Case study: a nanobody against a bacterial acylphosphatase

The target is an acylphosphatase from a Patescibacteria group bacterium, and the binder is a nanobody; residues in both are numbered sequentially along the chains shown.

Target sequence: MLKHINIKIYGNVQGVGFRQAIKAKADSLNITGYTRNIPNGSVYVESEGEEGNLNKLVEWCNDGPETAEVDSVKVEDGQIKEFDDFKAL

Starting nanobody sequence: QVQLQESGGGLVQAGGSLRLSCTVSGRDFRSGPVGWFRQAAGKGREFVAAMYWIVDLKYHTDSVKGRFTISKDSAKNTMYLQMNSLKPEDTAVYYCAHIVNVRSRTRPSGVDNWGQGTQVTVSS

Every structure and every statement about binding here comes from computed predictions, not from measurements.

1. The first mutation is L57H, in CDR2 of the nanobody. Predicted binding is weaker, and L57 stays. In the starting design, L57 lies against target residues N55, V58 and E59. H57 keeps only the contact with E59, although the neighboring binder residue V55 now reaches target I5. A likely reason is that the more polar histidine is a poorer partner than leucine for V58.

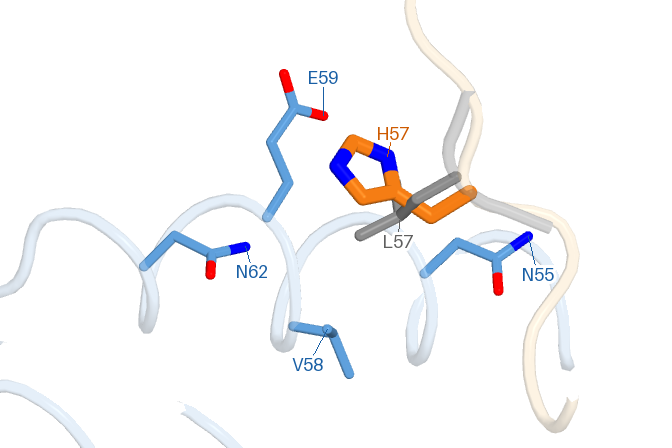
Close-up of L57H, with the old side chain in gray, the new one in orange and target residues N55, V58, E59 and N62 in blue. Here and below, any dashes link polar atoms that lie close in one sampled model; the text goes by what most predictions agree on, which may be fewer bonds.

2. Round 2 tries Y59K, near the end of CDR2. Computed binding is about the same, so the running best is still the starting design. Y59 forms a hydrogen bond to target N62, whereas K59 has no lasting contact with the target. The bond to N62 therefore seems to contribute little to the prediction.

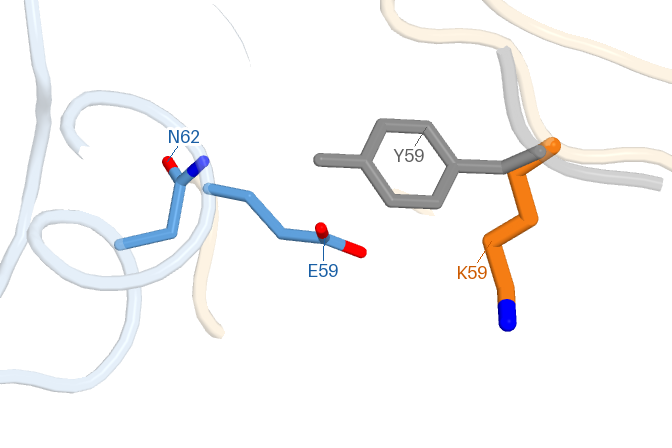
Close-up of Y59K, with target residues E59 and N62.

3. In CDR3, the mutation is R103L. Computed binding goes down by a large margin, and R103 is kept. The arginine side chain does three things in the running best: it hydrogen-bonds to the backbone of target V70, lies against V70, and forms a salt bridge with D71. The model gives no reliable placement for the leucine variant, so its contacts cannot be read. Leucine has no charge to offer D71, which probably accounts for part of the loss.

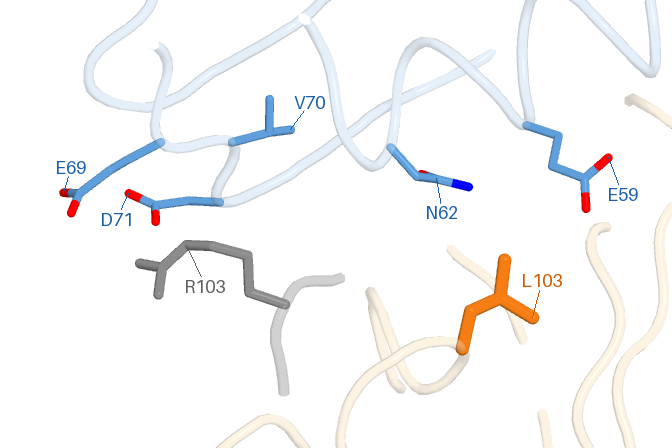
Close-up of R103L, the variant laid onto the earlier design's pose, with target residues E59, N62, E69, V70 and D71.

4. Position 59 returns with Y59W, which swaps one aromatic side chain for a larger one. Predicted binding is stronger, and W59 is carried forward. The contacts do not explain the gain: the hydrogen bond from Y59 to target N62 is gone, W59 only grazes N62, and binder L57 no longer touches N55. As with K59, losing the N62 bond does no visible harm.

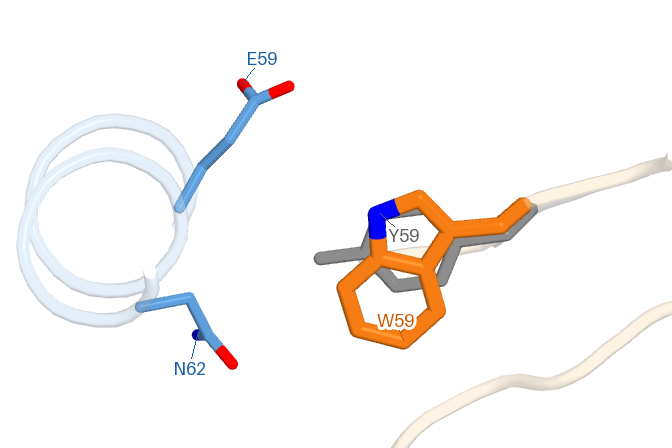
Close-up of Y59W, with target residues E59 and N62.

5. Next comes G32Y, in CDR1. Predicted binding is far stronger, and Y32 joins W59 in the running best. G32 has no lasting contact with the target, while Y32 covers V73 and K74. Nearby, binder D28 now touches K74 and forms a salt bridge with it, though it also sits close to the like-charged E76. Two contacts disappear: a hydrogen bond from the Y52 side chain to the backbone of V73, and N101 against D71. The gain plausibly comes from the broad aromatic surface that tyrosine adds where glycine has no side chain.

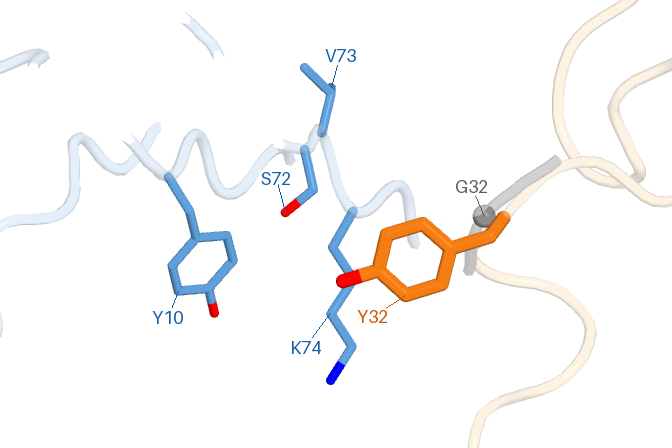
Close-up of G32Y, with target residues Y10, S72, V73 and K74.

6. Y32H keeps a ring at position 32 but makes it smaller and more polar. Predicted binding is weaker, and Y32 stays. H32 still touches target K74 but loses V73. The D28 contacts with K74, including the salt bridge, vanish, as does a hydrogen bond from the S31 side chain to the backbone of V75. A new backbone hydrogen bond from binder V100 to S72 does not make up the difference. The smaller ring probably covers this patch less well.

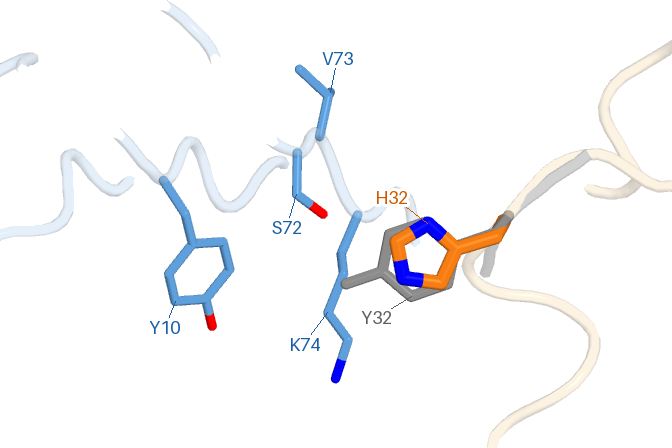
Close-up of Y32H, with target residues Y10, S72, V73 and K74.

7. The CDR3 mutation V100I adds a little bulk to a hydrophobic side chain. Computed binding is essentially unchanged, and V100 remains. Both valine and isoleucine make only light contact with target D71 and S72, which fits the flat result.

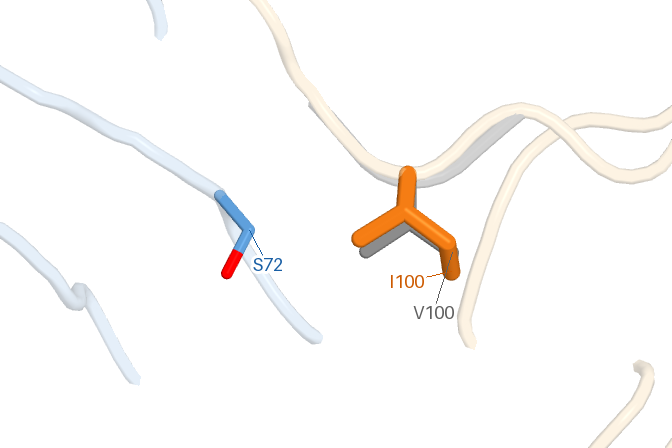
Close-up of V100I, with target residue S72.

8. S31K places a long, positively charged side chain in CDR1. Computed binding drops sharply, and the serine is retained. S31 touches target K74 and bonds to the backbone of V75 through both its own backbone and its side chain. K31 keeps the backbone pairing and the K74 contact, and gains a salt bridge with E76, but the side-chain bond to V75 is lost and D28 no longer engages K74. A second positive charge beside K74 is probably unfavorable, and the new salt bridge does not compensate.

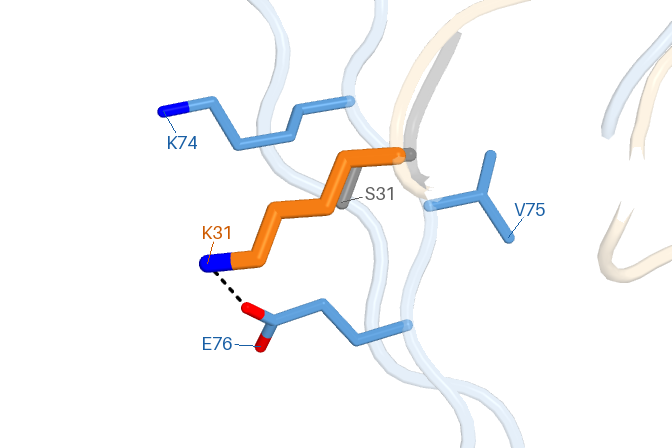
Close-up of S31K, with target residues K74, V75 and E76.

9. In CDR2, Y52R exchanges an aromatic side chain for a long, charged one. Predicted binding is stronger, and R52 is carried forward with W59 and Y32. Y52 rests on target V58 and hydrogen-bonds to N62. R52 still rests on V58, but its side chain now bonds to the backbone of V73 instead. Arginine's length and hydrogen-bonding capacity may help it hold both places at once.

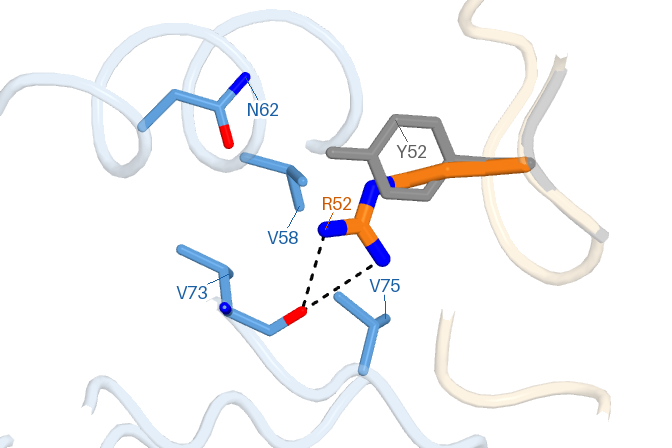
Close-up of Y52R, with target residues V58, N62, V73 and V75.

10. V55D puts a negative charge in the middle of CDR2. Predicted binding is far weaker, and V55 is kept. The valine sits against target I5, N55 and V58. With aspartate the model finds no dependable placement, so no new contacts can be described. A charged group is likely a poor match for the hydrophobic I5 and V58.

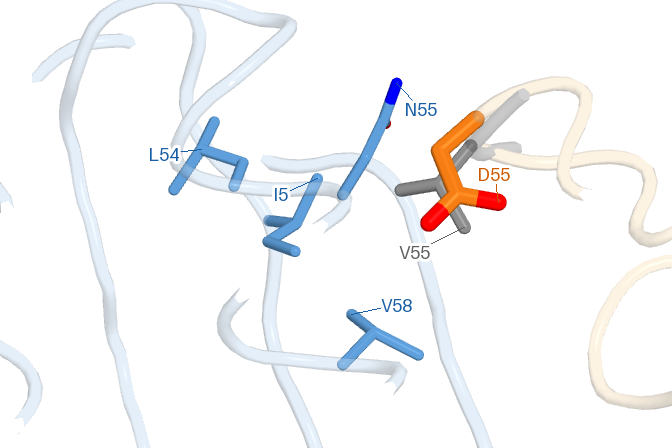
Close-up of V55D, the variant laid onto the earlier design's pose, with target residues I5, L54, N55 and V58.

11. Y32S shrinks the side chain at position 32 to a small polar one. Computed binding goes down, and Y32 holds its place. S32 only brushes target K74 and leaves V73 uncovered. D28 again loses its contact and salt bridge with K74, and S31 loses its side-chain bond to the backbone of V75. Binder N101 regains contact with D71, without rescuing the prediction. Serine is probably too small to replace the tyrosine's contact surface.

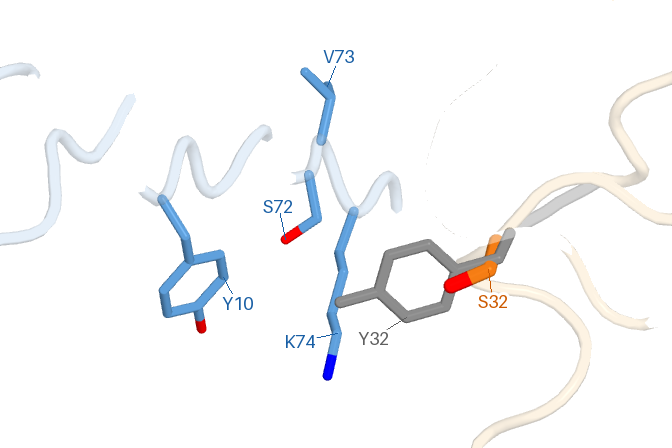
Close-up of Y32S, with target residues Y10, S72, V73 and K74.

12. D28W replaces an acidic CDR1 residue with a large aromatic one. Predicted binding is far weaker, and D28 remains. In the running best, D28 touches target K74 and forms a salt bridge with it, while lying close to E76. In the variant the whole binder is modelled in a different pose, where W28 meets I5, E51, L54, N55, V75 and D77 and hydrogen-bonds to D77. Many contacts by one residue evidently do not ensure a good overall fit. Tryptophan cannot replace the charge pairing with K74, which may be part of the problem.

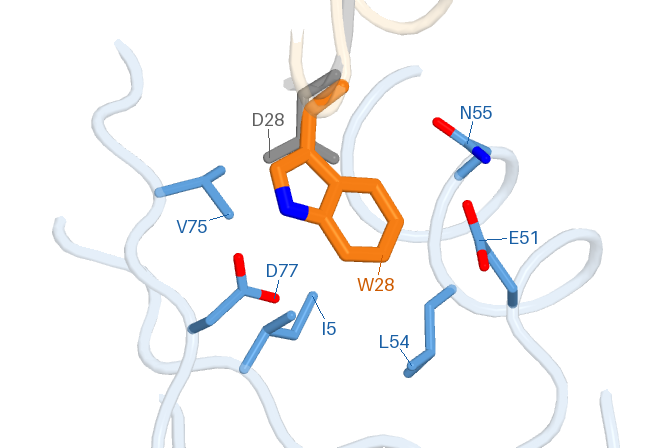
Close-up of D28W, the old binder laid onto the new pose, with target residues I5, E51, L54, N55, V75 and D77.

13. S31R tests the other long, positively charged side chain at position 31. Computed binding again falls steeply, and S31 stays. R31 retains the backbone pairing with target V75 and forms a salt bridge with E76, but it crowds the like-charged K74. The serine's side-chain bond to V75 and D28's contacts with K74 are lost. This matches the lysine variant, and the same charge conflict with K74 is the likeliest cause.

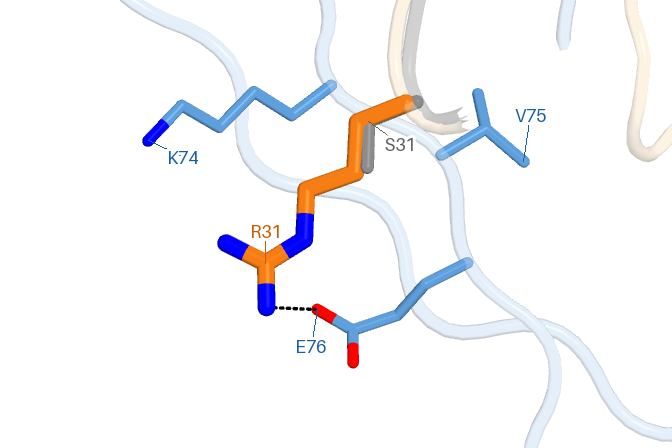
Close-up of S31R, with target residues K74, V75 and E76.

14. V55H brings a polar ring to position 55. Predicted binding is much weaker, and the valine is kept. V55 contacts target I5, N55 and V58; the histidine variant, like the aspartate one, has no trustworthy modelled placement. Histidine is both larger and more polar than valine, and either property could be at fault.

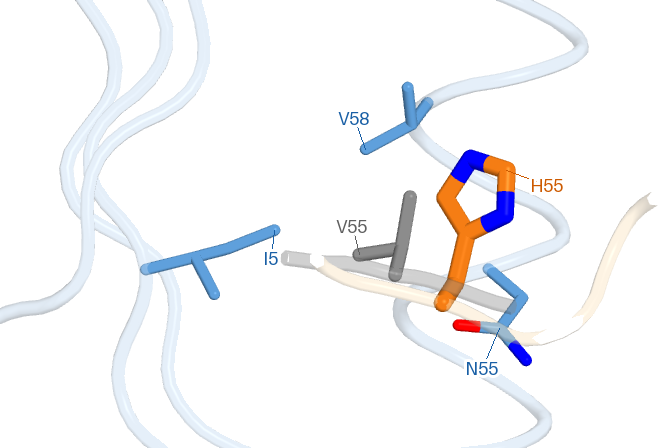
Close-up of V55H, the variant laid onto the earlier design's pose, with target residues I5, N55 and V58.

15. At the neighboring CDR2 position, I54N swaps a hydrophobic side chain for a polar one. Computed binding goes down greatly, and I54 is retained. Isoleucine lies along target V75, E76 and D77, while its backbone hydrogen-bonds to K3. N54 keeps the K3 bond and touches V75 and D77, but not E76; S31 also loses its side-chain bond to V75. These changes look modest beside the size of the drop, which may reflect the loss of hydrophobic surface.

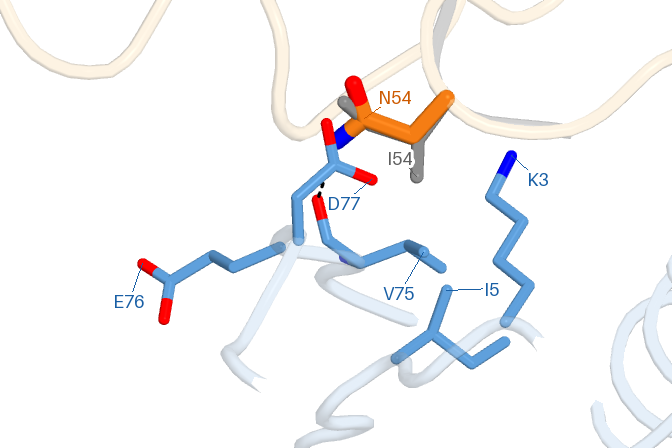
Close-up of I54N, with target residues K3, I5, V75, E76 and D77.

16. I54D goes further, adding a negative charge at the same place. Predicted binding is far weaker, and I54 stays. The isoleucine's neighbors on the target include the acidic E76 and D77. The model cannot place the aspartate variant reliably, so its contacts are unknown, but repulsion from those two acids is a reasonable suspicion.

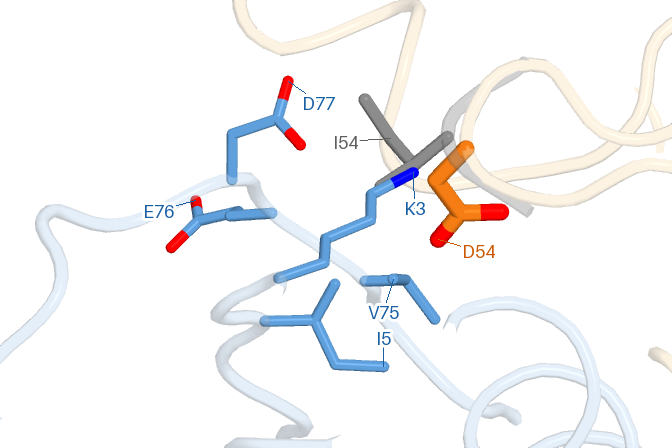
Close-up of I54D, the variant laid onto the earlier design's pose, with target residues K3, I5, V75, E76 and D77.

17. Y32T offers a small, branched side chain at position 32. Predicted binding is weaker, and Y32 is kept. T32 touches target K74 but not V73, and the D28 salt bridge and the S31 side-chain bond disappear once more. Elsewhere there are gains: R52 hydrogen-bonds to N62, S104 hydrogen-bonds to D63, and R105 touches D63. They do not offset the change, perhaps because threonine lacks tyrosine's broad aromatic face.

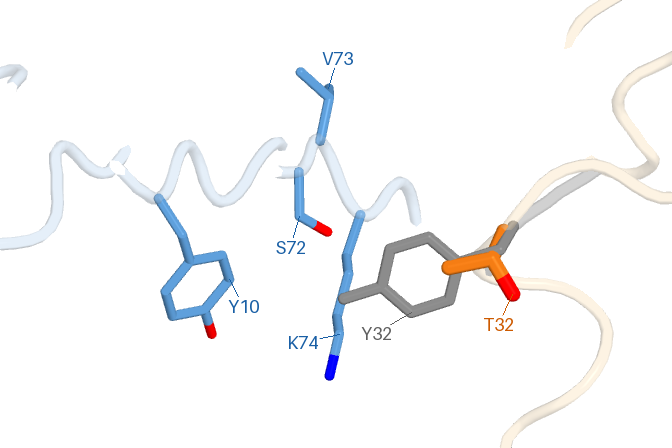
Close-up of Y32T, with target residues Y10, S72, V73 and K74.

18. V55Q places a longer, uncharged polar side chain at position 55. Computed binding falls by a large margin, and V55 remains. Once more the model offers no reliable placement to set against valine's contacts with target I5, N55 and V58. Since glutamine is neutral, charge alone cannot explain the losses here; polarity is the property shared by all three replacements.

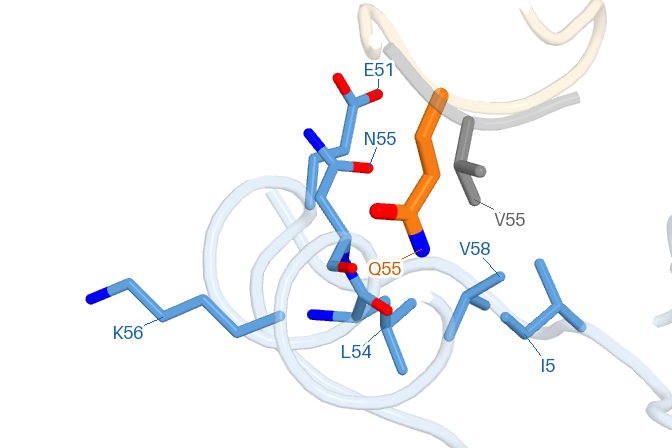
Close-up of V55Q, the variant laid onto the earlier design's pose, with target residues I5, E51, L54, N55, K56 and V58.

19. Y32R puts a long, positive side chain at position 32. Predicted binding is far weaker, and the running best is unchanged. R32 gains a hydrogen bond to target S72 and still touches K74, but loses V73 and brings like charges together at K74. D28's salt bridge and S31's side-chain bond are lost as well. The clash of charge probably makes arginine a worse choice than the neutral replacements.

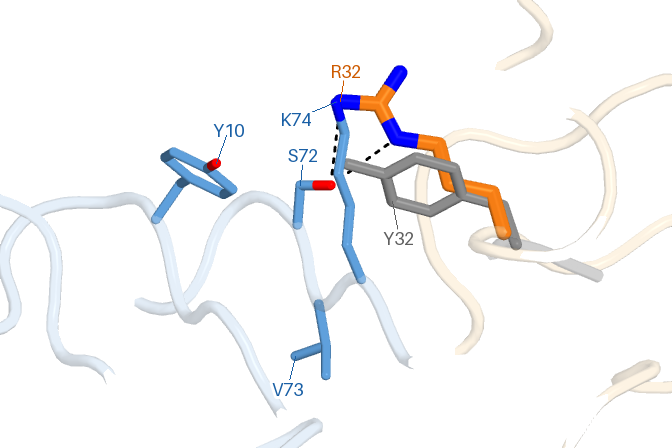
Close-up of Y32R, with target residues Y10, S72, V73 and K74.

The overall best is therefore the design from round 9, carrying Y59W, G32Y and Y52R. Its predicted binding is far stronger than that of the starting nanobody.

Final nanobody sequence: QVQLQESGGGLVQAGGSLRLSCTVSGRDFRSYPVGWFRQAAGKGREFVAAMRWIVDLKWHTDSVKGRFTISKDSAKNTMYLQMNSLKPEDTAVYYCAHIVNVRSRTRPSGVDNWGQGTQVTVSS

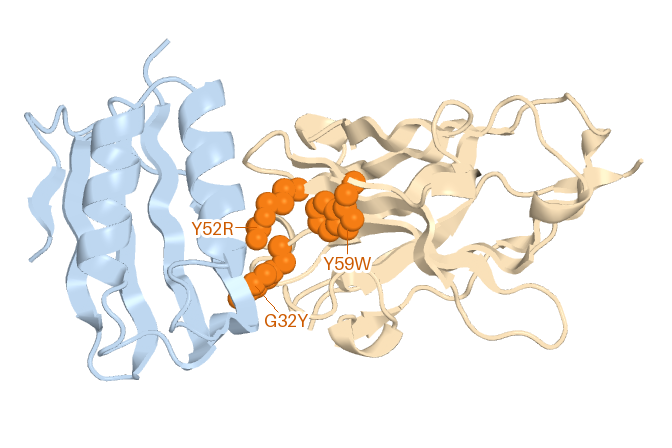
The whole final complex, with the target in pale blue, the binder in pale orange and the side chains that differ from the start as orange spheres.

What this target wants from a binder

The predictions favor a broad aromatic side chain at binder position 32, over target V73 and K74; smaller or positively charged replacements all do worse. Beside it, an acid at 28 can pair with K74, though only tryptophan was tried in its place. Position 31 suits a small serine, and long positive side chains there should be avoided.

In CDR2, the predictions favor hydrophobic side chains at 54, 55 and 57, facing a surface that includes I5, V58 and V75. Every polar replacement tried at these positions weakens predicted binding. Arginine at 52 is favored over tyrosine, reaching V58 and the backbone of V73. Tryptophan is favored at 59, for reasons the contacts leave unclear.

In CDR3, R103 is worth keeping over leucine, although in the final model it is seen only against V70. V102 and D56 also hold the target through backbone hydrogen bonds, to D71 and N55 respectively, but neither was varied. Position 100 accepts valine or isoleucine equally.